User: The target is the G-protein coupled receptors family 2 profile 1 domain-containing protein from Percomorphaceae.

Target sequence: MPTGHERKWTTLLLSVLVIINNQQVTASVLQSLITKRAEYWENCNRTLTTDALLKTGNYCRGAFDMFVCWPFSSPGNVSVPCPSYLPWIHEDGSRKAHRECLENGTWRQRENSSEPWRDDSECQEHHYFKDKEDEMLRQTALRLISVIGYSLS

Starting minibinder: DSDDDASIFMLAQMIIQIQKAINSLEYEEKKTGSPELKEQIKSLKGFLEWLKERYKRRLAEKAKQ

Predicted complex (target, then binder):
Amino acid sequence: MPTGHERKWTTLLLSVLVIINNQQVTASVLQSLITKRAEYWENCNRTLTTDALLKTGNYCRGAFDMFVCWPFSSPGNVSVPCPSYLPWIHEDGSRKAHRECLENGTWRQRENSSEPWRDDSECQEHHYFKDKEDEMLRQTALRLISVIGYSLS
Amino acid sequence: DSDDDASIFMLAQMIIQIQKAINSLEYEEKKTGSPELKEQIKSLKGFLEWLKERYKRRLAEKAKQ
């Protein structure tokens, strides 16, 4: 009876600590993301305003597509770094988003849509959240071990 | 599959929290008429749509397993 009761309480404490830790990390990540995204958008607008005055000939118009900043571009494949405001994107610029600027100066469109086509497959979260979950579980277990060890000493 | 579950859960949490942030900003924008708040709300709504697309695709990927 005491062993089963203690196991229930230990399980509840671990569950509560995991929930609290996830909520705190999520709130902090979200605040940082919103702030970084606002800065990214401001930088994009500044760059696009400056570049708009310098372009002549056939080119695709630069724009912020609510995800990433596309520069004014000559025809061809256009690649930009995945946006740094995403927590799973390293600032080294190794992952890219892609568009295609057509020879007539228009962005290639999605099938059955007027929206520009975009390949953002490299910008996906991949294993980031699983890796974070594993790290959180490890950190929570270490905190619980420390609490138990401190109480016993 | 545990990778899909972790991503589905966390994307859903981000969507919920960004929707809450949008709702709070909309309340403040109604009170002040701030053009800066209007721009922030529009930007966050655009990002919310990107997240919703990621969420839908992760659900579809899990359903194929």

Advisor: All structures and binding effects here come from computation, not experiment.

User: The first mutant makes S2D and A6E in the binder's first helix. Ser2 grazes the target's Lys130, and Ala6 rests against its Phe129 and Lys130. What happens?

Advisor: Predicted affinity decreases, so the starting design remains the reference. Asp2 still only grazes Lys130. Glu6 keeps Phe129 but lies against the target's Glu133, and repulsion between these acids may be the cost, though neither change is tested alone.

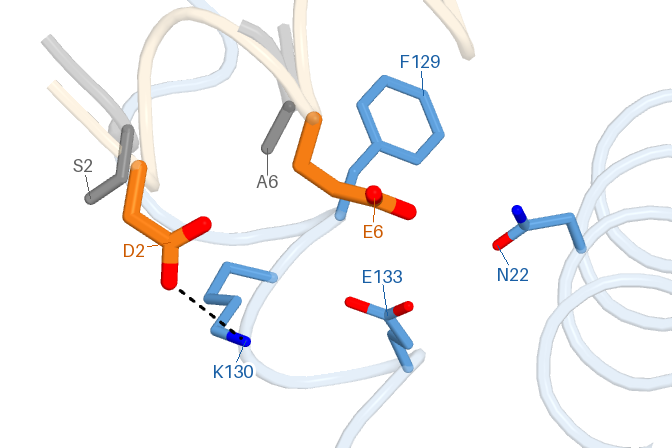
A6E and S2D near the target's Phe129, Lys130 and Glu133, with old side chains gray, new ones orange and target residues blue. In every panel, a dashed line is a polar contact in that particular model; a bond that most other predictions lack is treated as absent in the text.

User: What about Q17A? The binder's Gln17 lies against the target's Leu30.

Advisor: The modelled interface improves, and this mutant becomes the reference. Ala17 keeps the Leu30 contact, while the binder's Met14 gains the target's Trp88. A small nonpolar side chain probably suits the leucine better than a long polar one, and may let the helix settle differently.

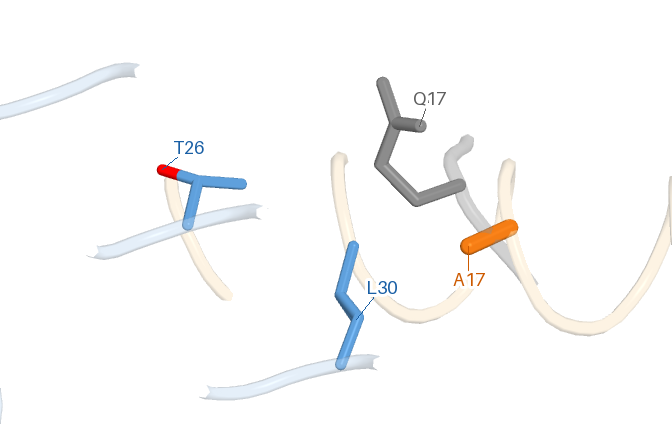
Q17A beside the target's Thr26 and Leu30.

User: Next come S7N, Q13D, M14I and R54M. Ser7 brushes the target's Glu125, His126 and Phe129, and Gln13 its Thr26 and Leu30. Met14 sits against Leu30, Trp88 and Phe129. In the binder's second helix, Arg54 touches Gln124 and forms a salt bridge with Glu125.

Advisor: This is expected to be a weaker binder and is set aside. Asn7 adds hydrogen bonds to the target's Glu125 and nearby backbone, and Asp13 just reaches Thr26. However, Ile14 trades Leu30 and Trp88 for Thr26 and Val29, and neutral Met54 touches Trp88 but cannot form the salt bridge. Either loss could outweigh the new hydrogen bonds.

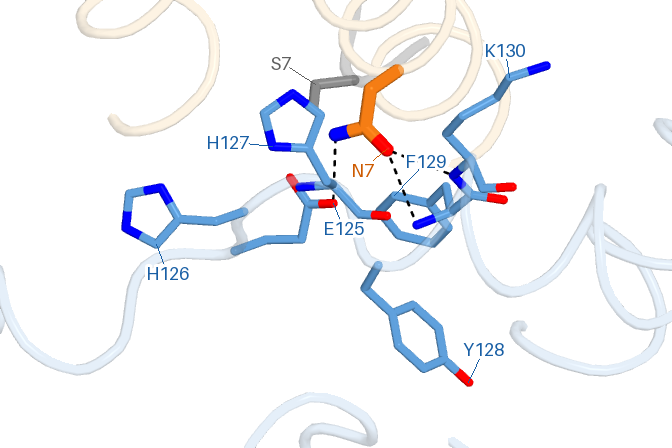
S7N beside the target's Glu125, His127, Phe129 and Lys130.

User: And S7M with K52R? Ser7 has only those light contacts, and Lys52, in the second helix, has no lasting contact with the target.

Advisor: Predicted affinity increases, and both changes enter the reference. Met7 reaches the target's Trp88, Glu125 and Phe129, while Arg52 stays off the interface. The binder's Asp3 gains a salt bridge to the target's Arg138, and its Phe9 meets Ala141 and Leu144. Methionine filling space between aromatic rings is the likelier cause, although it is not isolated.

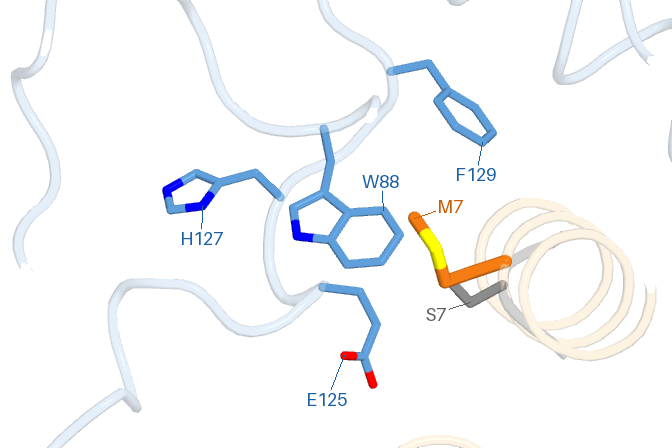
S7M among the target's Trp88, Glu125 and Phe129, with the old binder laid onto the new pose.

User: How do D3L, M7N, I16F and R58H fare together? Asp3 touches the target's Tyr128 and pairs with Arg138, Met7 lies among Trp88, Glu125 and Phe129, Ile16 is off the interface, and Arg58 pairs with Glu125.

Advisor: The modelled interface deteriorates sharply, so the reference stands. Leu3 moves to the target's Lys130, Asn7 retains only Glu125, and Phe16 finds no partner. His58 hydrogen-bonds to Glu125 in place of the salt bridge. Losing charge pairs and aromatic contacts at once probably explains the drop.

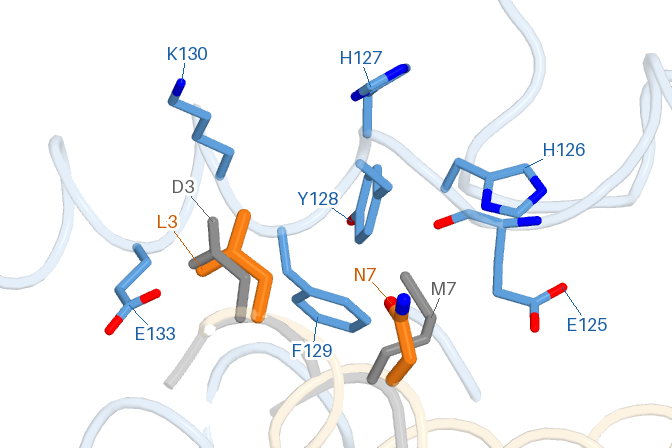
M7N and D3L near the target's Glu125, Tyr128, Phe129 and Lys130.

User: What does E36K do? The binder's Glu36 has no regular partner on the target.

Advisor: Predicted affinity is essentially unchanged, and the reference stays. Lys36 only skims the target's Glu42, probably too exposed for the opposite charges to matter. The binder's Met7 also loses its Trp88 contact, without evident cost.

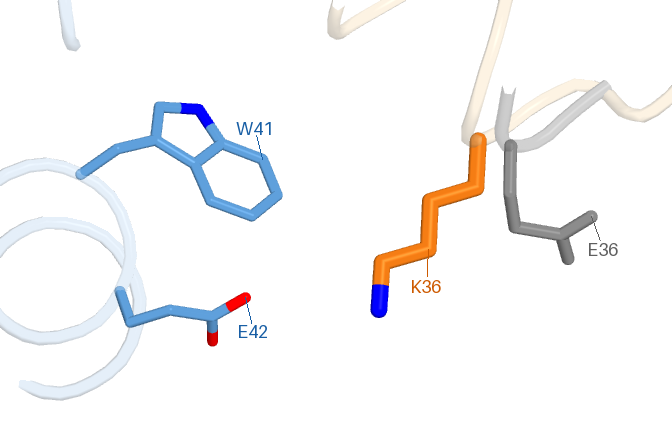
E36K near the target's Trp41 and Glu42.

User: Consider M7H and A17Q. Met7 contacts the target's Trp88, Glu125 and Phe129, and Ala17 contacts its Leu30.

Advisor: A much weaker binder is expected, and neither change is kept. His7 touches the target's Glu125 and hydrogen-bonds to the His126 backbone, but leaves both aromatic rings. The binder's Asp3 also loses its salt bridge. Gln17 still meets Leu30, yet undoes an earlier gain, so both changes may contribute. As with asparagine, polar contacts at position 7 seem a poor substitute for nonpolar packing.

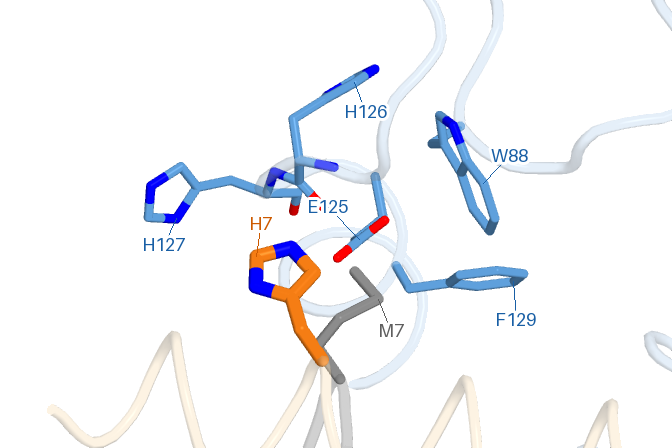
M7H near the target's Trp88, Glu125, His126 and Phe129.

User: Now take S2P, I18V, A21R and Q40E. Ser2 lightly touches the target's Arg138 and Leu142, Ile18 grazes Ile34, Ala21 has no stable contact, and Gln40 lies against Trp41.

Advisor: Predicted affinity increases, making this the new reference. Arg21 now reaches the target's Ile34, plausibly with the nonpolar stem of its side chain, and the binder's Met10 gains Arg138. Pro2 brushes Leu142, Val18 still grazes Ile34, and Glu40 stays on Trp41. The longer reach at position 21 may help, as may proline at the start of the helix, but the credit cannot be assigned.

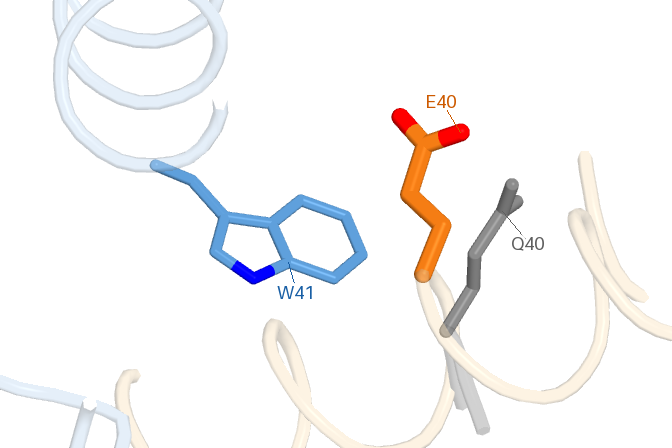
Q40E beside the target's Trp41.

User: What about E39A? Glu39, in the binder's second helix, leans on the target's Trp41.

Advisor: The modelled interface is about as good as before, so the reference keeps Glu39. Ala39 still touches Trp41, suggesting that this contact needs neither a long side chain nor a charge.

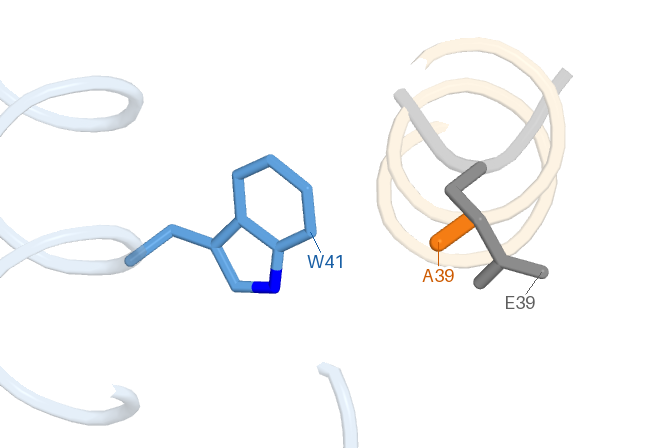
E39A beside the target's Trp41.

User: Suppose E39A comes with K42E. Glu39 touches the target's Trp41, and the binder's Lys42 lies along its Met66.

Advisor: Again predicted affinity holds level, and the reference stays. Ala39 keeps Trp41, while Glu42 only brushes Met66, so the lysine's contact probably contributes little. The binder's Met10 loses contacts as others form along the first helix, possibly offsetting one another.

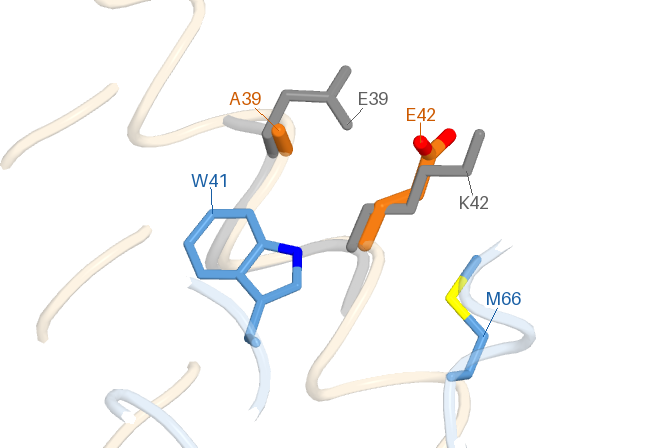
E39A and K42E with the target's Trp41 and Met66.

User: And D3E with E36K? Asp3 touches the target's His127 and pairs with Arg138, whereas Glu36 is unengaged.

Advisor: This is expected to bind about as well as the reference, and is not adopted. Glu3 leaves the target's His127 but preserves the Arg138 salt bridge, so either acid seems to serve. Lys36 only skims the target's Trp41 and Glu42.

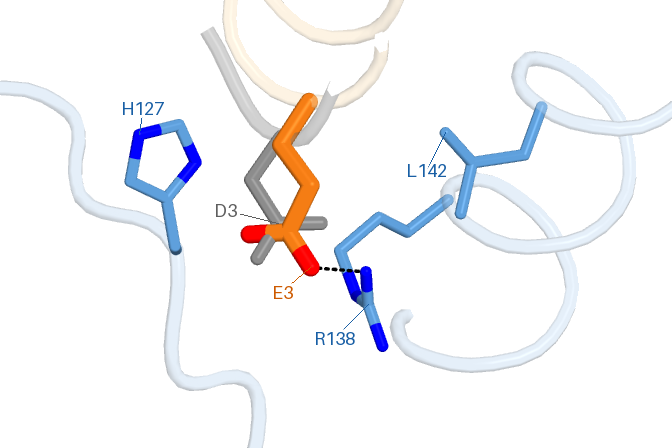
D3E near the target's His127, Arg138 and Leu142.

User: Another mutant combines K31R and K42E. The binder's Lys31 is away from the interface, and its Lys42 contacts the target's Met66.

Advisor: There is no real shift in predicted affinity, or any change of reference. Arg31 conserves the charge and remains out of contact. Glu42 again loosens the contact with the target's Met66, which appears dispensable.

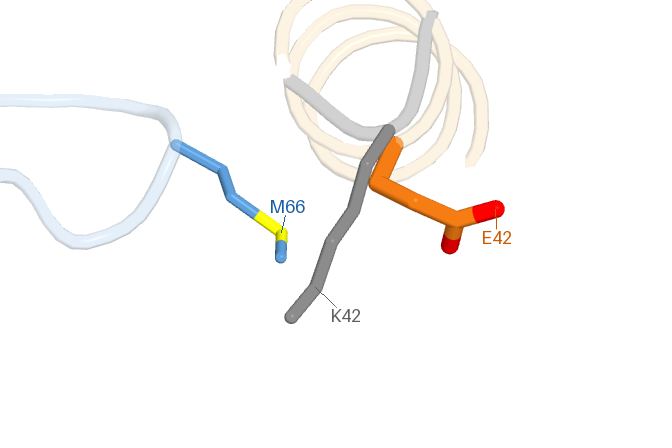
K42E beside the target's Met66.

User: What if E40Q restores the original glutamine? The binder's Glu40 rests against the target's Trp41.

Advisor: The modelled interface neither improves nor deteriorates, and Glu40 stays. Gln40 touches Trp41 just as the acid does. This suggests that the earlier gain comes from among S2P, I18V and A21R rather than from Q40E.

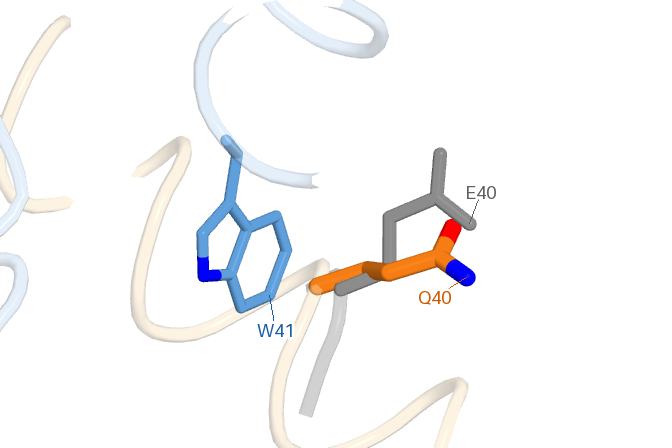
E40Q beside the target's Trp41.

User: How about F47L and W50H in the second helix? Phe47 sits against the target's Arg37, Tyr85 and Leu86. Trp50 contacts its Phe67, Leu86 and Trp88 and hydrogen-bonds to Asp120.

Advisor: Predicted affinity decreases steeply, and the mutant is dropped. The binder can no longer be placed reliably, so its new contacts are unknown. Both replacements are smaller, and histidine is more polar than tryptophan, so they probably leave this largely hydrophobic patch underfilled. Their separate effects cannot be told apart here.

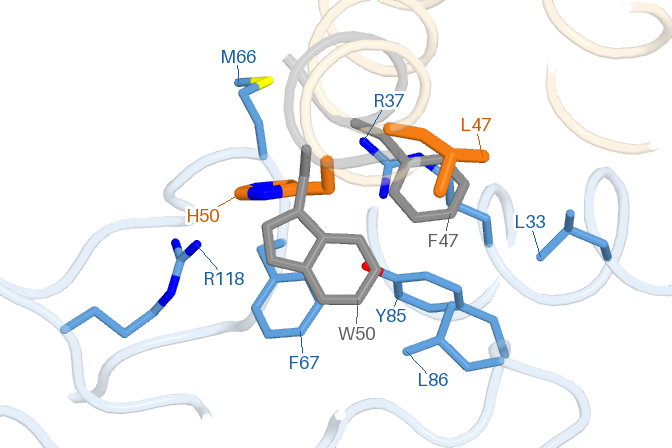
W50H and F47L near the target's Arg37, Phe67, Tyr85 and Leu86.

User: What comes of K20R with E39A? The binder's Lys20 has no consistent target contact, and its Glu39 meets the target's Trp41.

Advisor: Expected binding strength is much the same, leaving the reference in place. Arg20 finds no partner either, and Ala39 again keeps Trp41. Neither change appears to disturb anything the interface relies on.

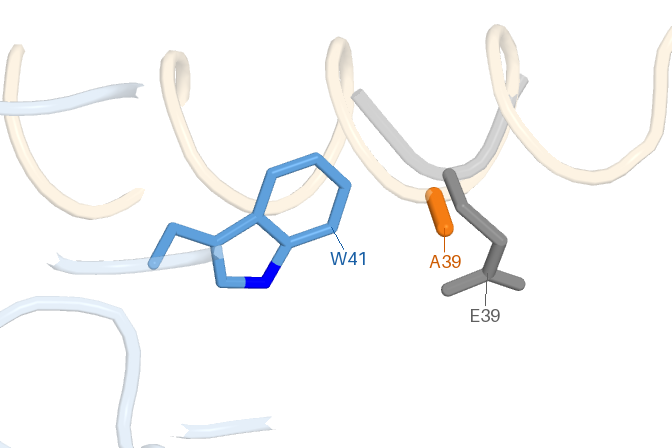
E39A next to the target's Trp41.

User: Take D5E, E39D, F47L and R58Y. Asp5 grazes the target's Ile145, Glu39 touches Trp41, and Phe47 contacts Arg37, Tyr85 and Leu86. Arg58 binds Glu125 through a salt bridge and a hydrogen bond to its backbone.

Advisor: The modelled interface deteriorates greatly, and none of these is kept. Glu5 and Asp39 retain their predecessors' contacts. Leu47, however, holds only the target's Arg37, and Tyr58 rests on Glu125 without either polar bond. The lost ring at position 47 and lost charge at 58 are the likeliest causes.

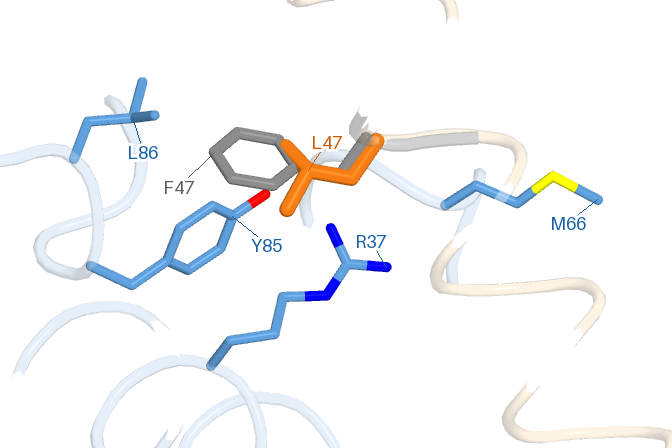
F47L near the target's Arg37, Tyr85 and Leu86.

User: What about swapping charges with E36K and K42E? The binder's Glu36 has no firm contact, and its Lys42 lies on the target's Met66.

Advisor: Predicted affinity hardly moves, so the reference is retained. The binder's Lys36 brushes the target's Glu42, and the binder's own Glu42 brushes Met66. Both positions seem peripheral enough to take either charge.

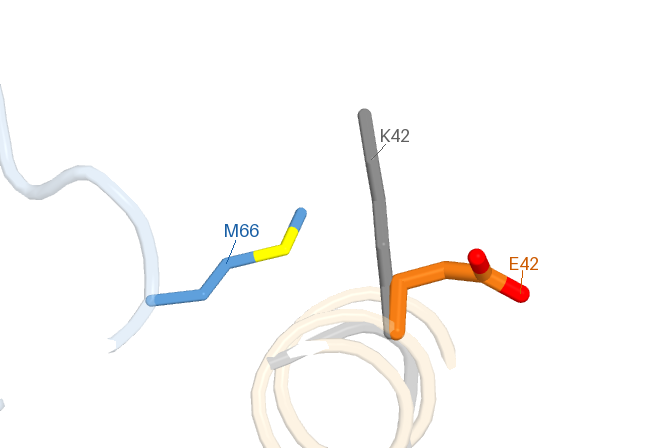
K42E next to the target's Met66.

User: And E39Q, where the binder's glutamate meets the target's Trp41?

Advisor: It is expected to be neither a stronger nor a weaker binder, and is not carried forward. Gln39 keeps the Trp41 contact, agreeing with alanine that the charge is unnecessary. The binder's Arg58 loses its hydrogen bond to the target's Glu125 backbone but keeps the salt bridge, with no apparent penalty.

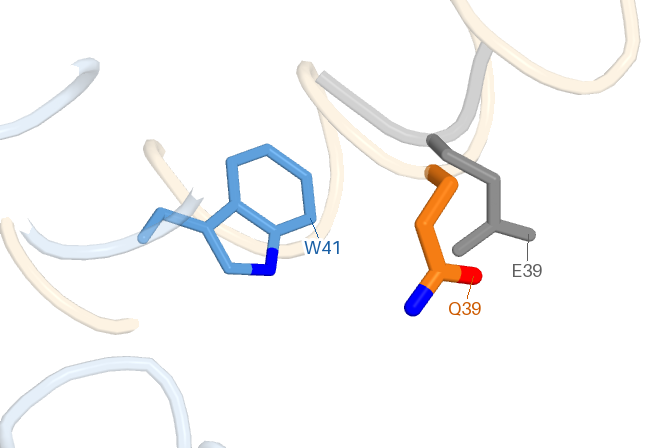
E39Q beside the target's Trp41.

User: What happens with M10Q, L11Q, F47I and R54K? Met10 contacts the target's Phe129, Leu137 and Arg138, Leu11 its Trp88 and Glu125, and Phe47 its Arg37, Tyr85 and Leu86. Arg54 hydrogen-bonds to Gln124 and pairs with Glu125.

Advisor: A large decrease in affinity is predicted, and the reference stands. No dependable binding arrangement emerges, so the new contacts cannot be read. The glutamines put polar groups on a nonpolar face, isoleucine removes the ring, and lysine keeps the charge with fewer hydrogen-bonding options. Any of these could contribute.

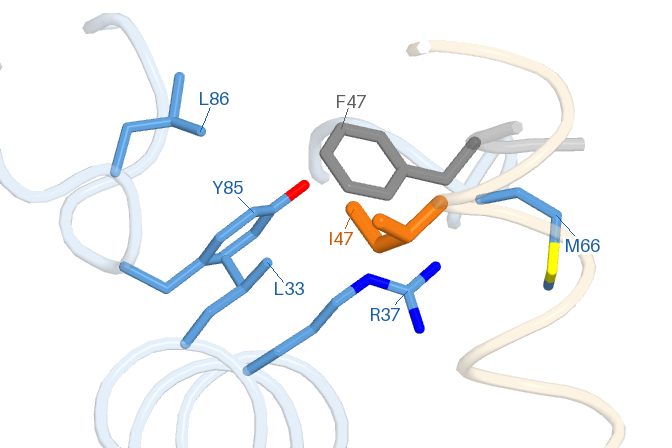
F47I near the target's Arg37, Tyr85 and Leu86.

User: Which design is best overall, and what does this target want?

Advisor: The best carries S2P, S7M, Q17A, I18V, A21R, Q40E and K52R. It is expected to be a far stronger binder than the start, and its interface is modelled with confidence.

Final sequence: DPDDDAMIFMLAQMIIAVQKRINSLEYEEKKTGSPELKEEIKSLKGFLEWLRERYKRRLAEKAKQ

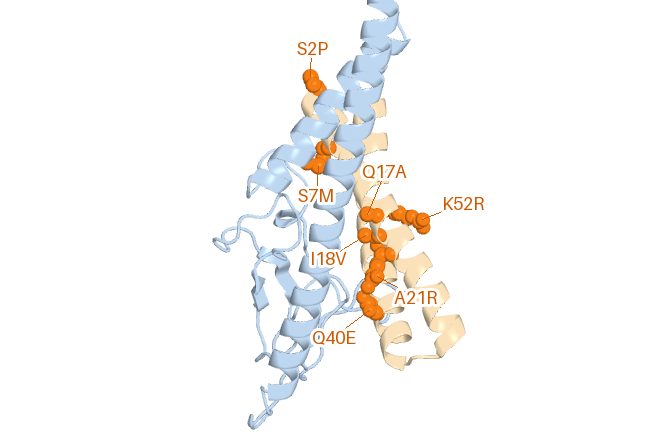
The whole final complex, with the target pale blue, the binder pale orange and side chains that differ from the start as orange spheres.

The predictions favor large aromatic side chains in the binder's second helix: Phe47 against the target's Arg37, Tyr85 and Leu86, and Trp50 against Phe67, Leu86 and Trp88, with a hydrogen bond to Asp120. In the first helix, they favor nonpolar Met7, Met10, Leu11 and Met14 around the target's Trp88 and Phe129, and a small alanine at 17 facing Leu30.

Around this core, the favored design pairs an acid at binder position 3 with the target's Arg138, and arginines at 54 and 58 with Glu125. Its Ser43 hydrogen-bonds to the target's Arg37 and its Phe9 meets Ala141, Leu144 and Ile145, though neither is varied. Binder positions 36, 39, 40 and 42 tolerate changes of charge.

The predictions argue against shrinking the aromatic pair, putting polar residues at binder positions 7, 10 or 11, giving up the salt bridges, or placing an acid at 6 near the target's Glu133. These warnings rest on mutants with several changes, so they are firmer as a pattern than for any single residue.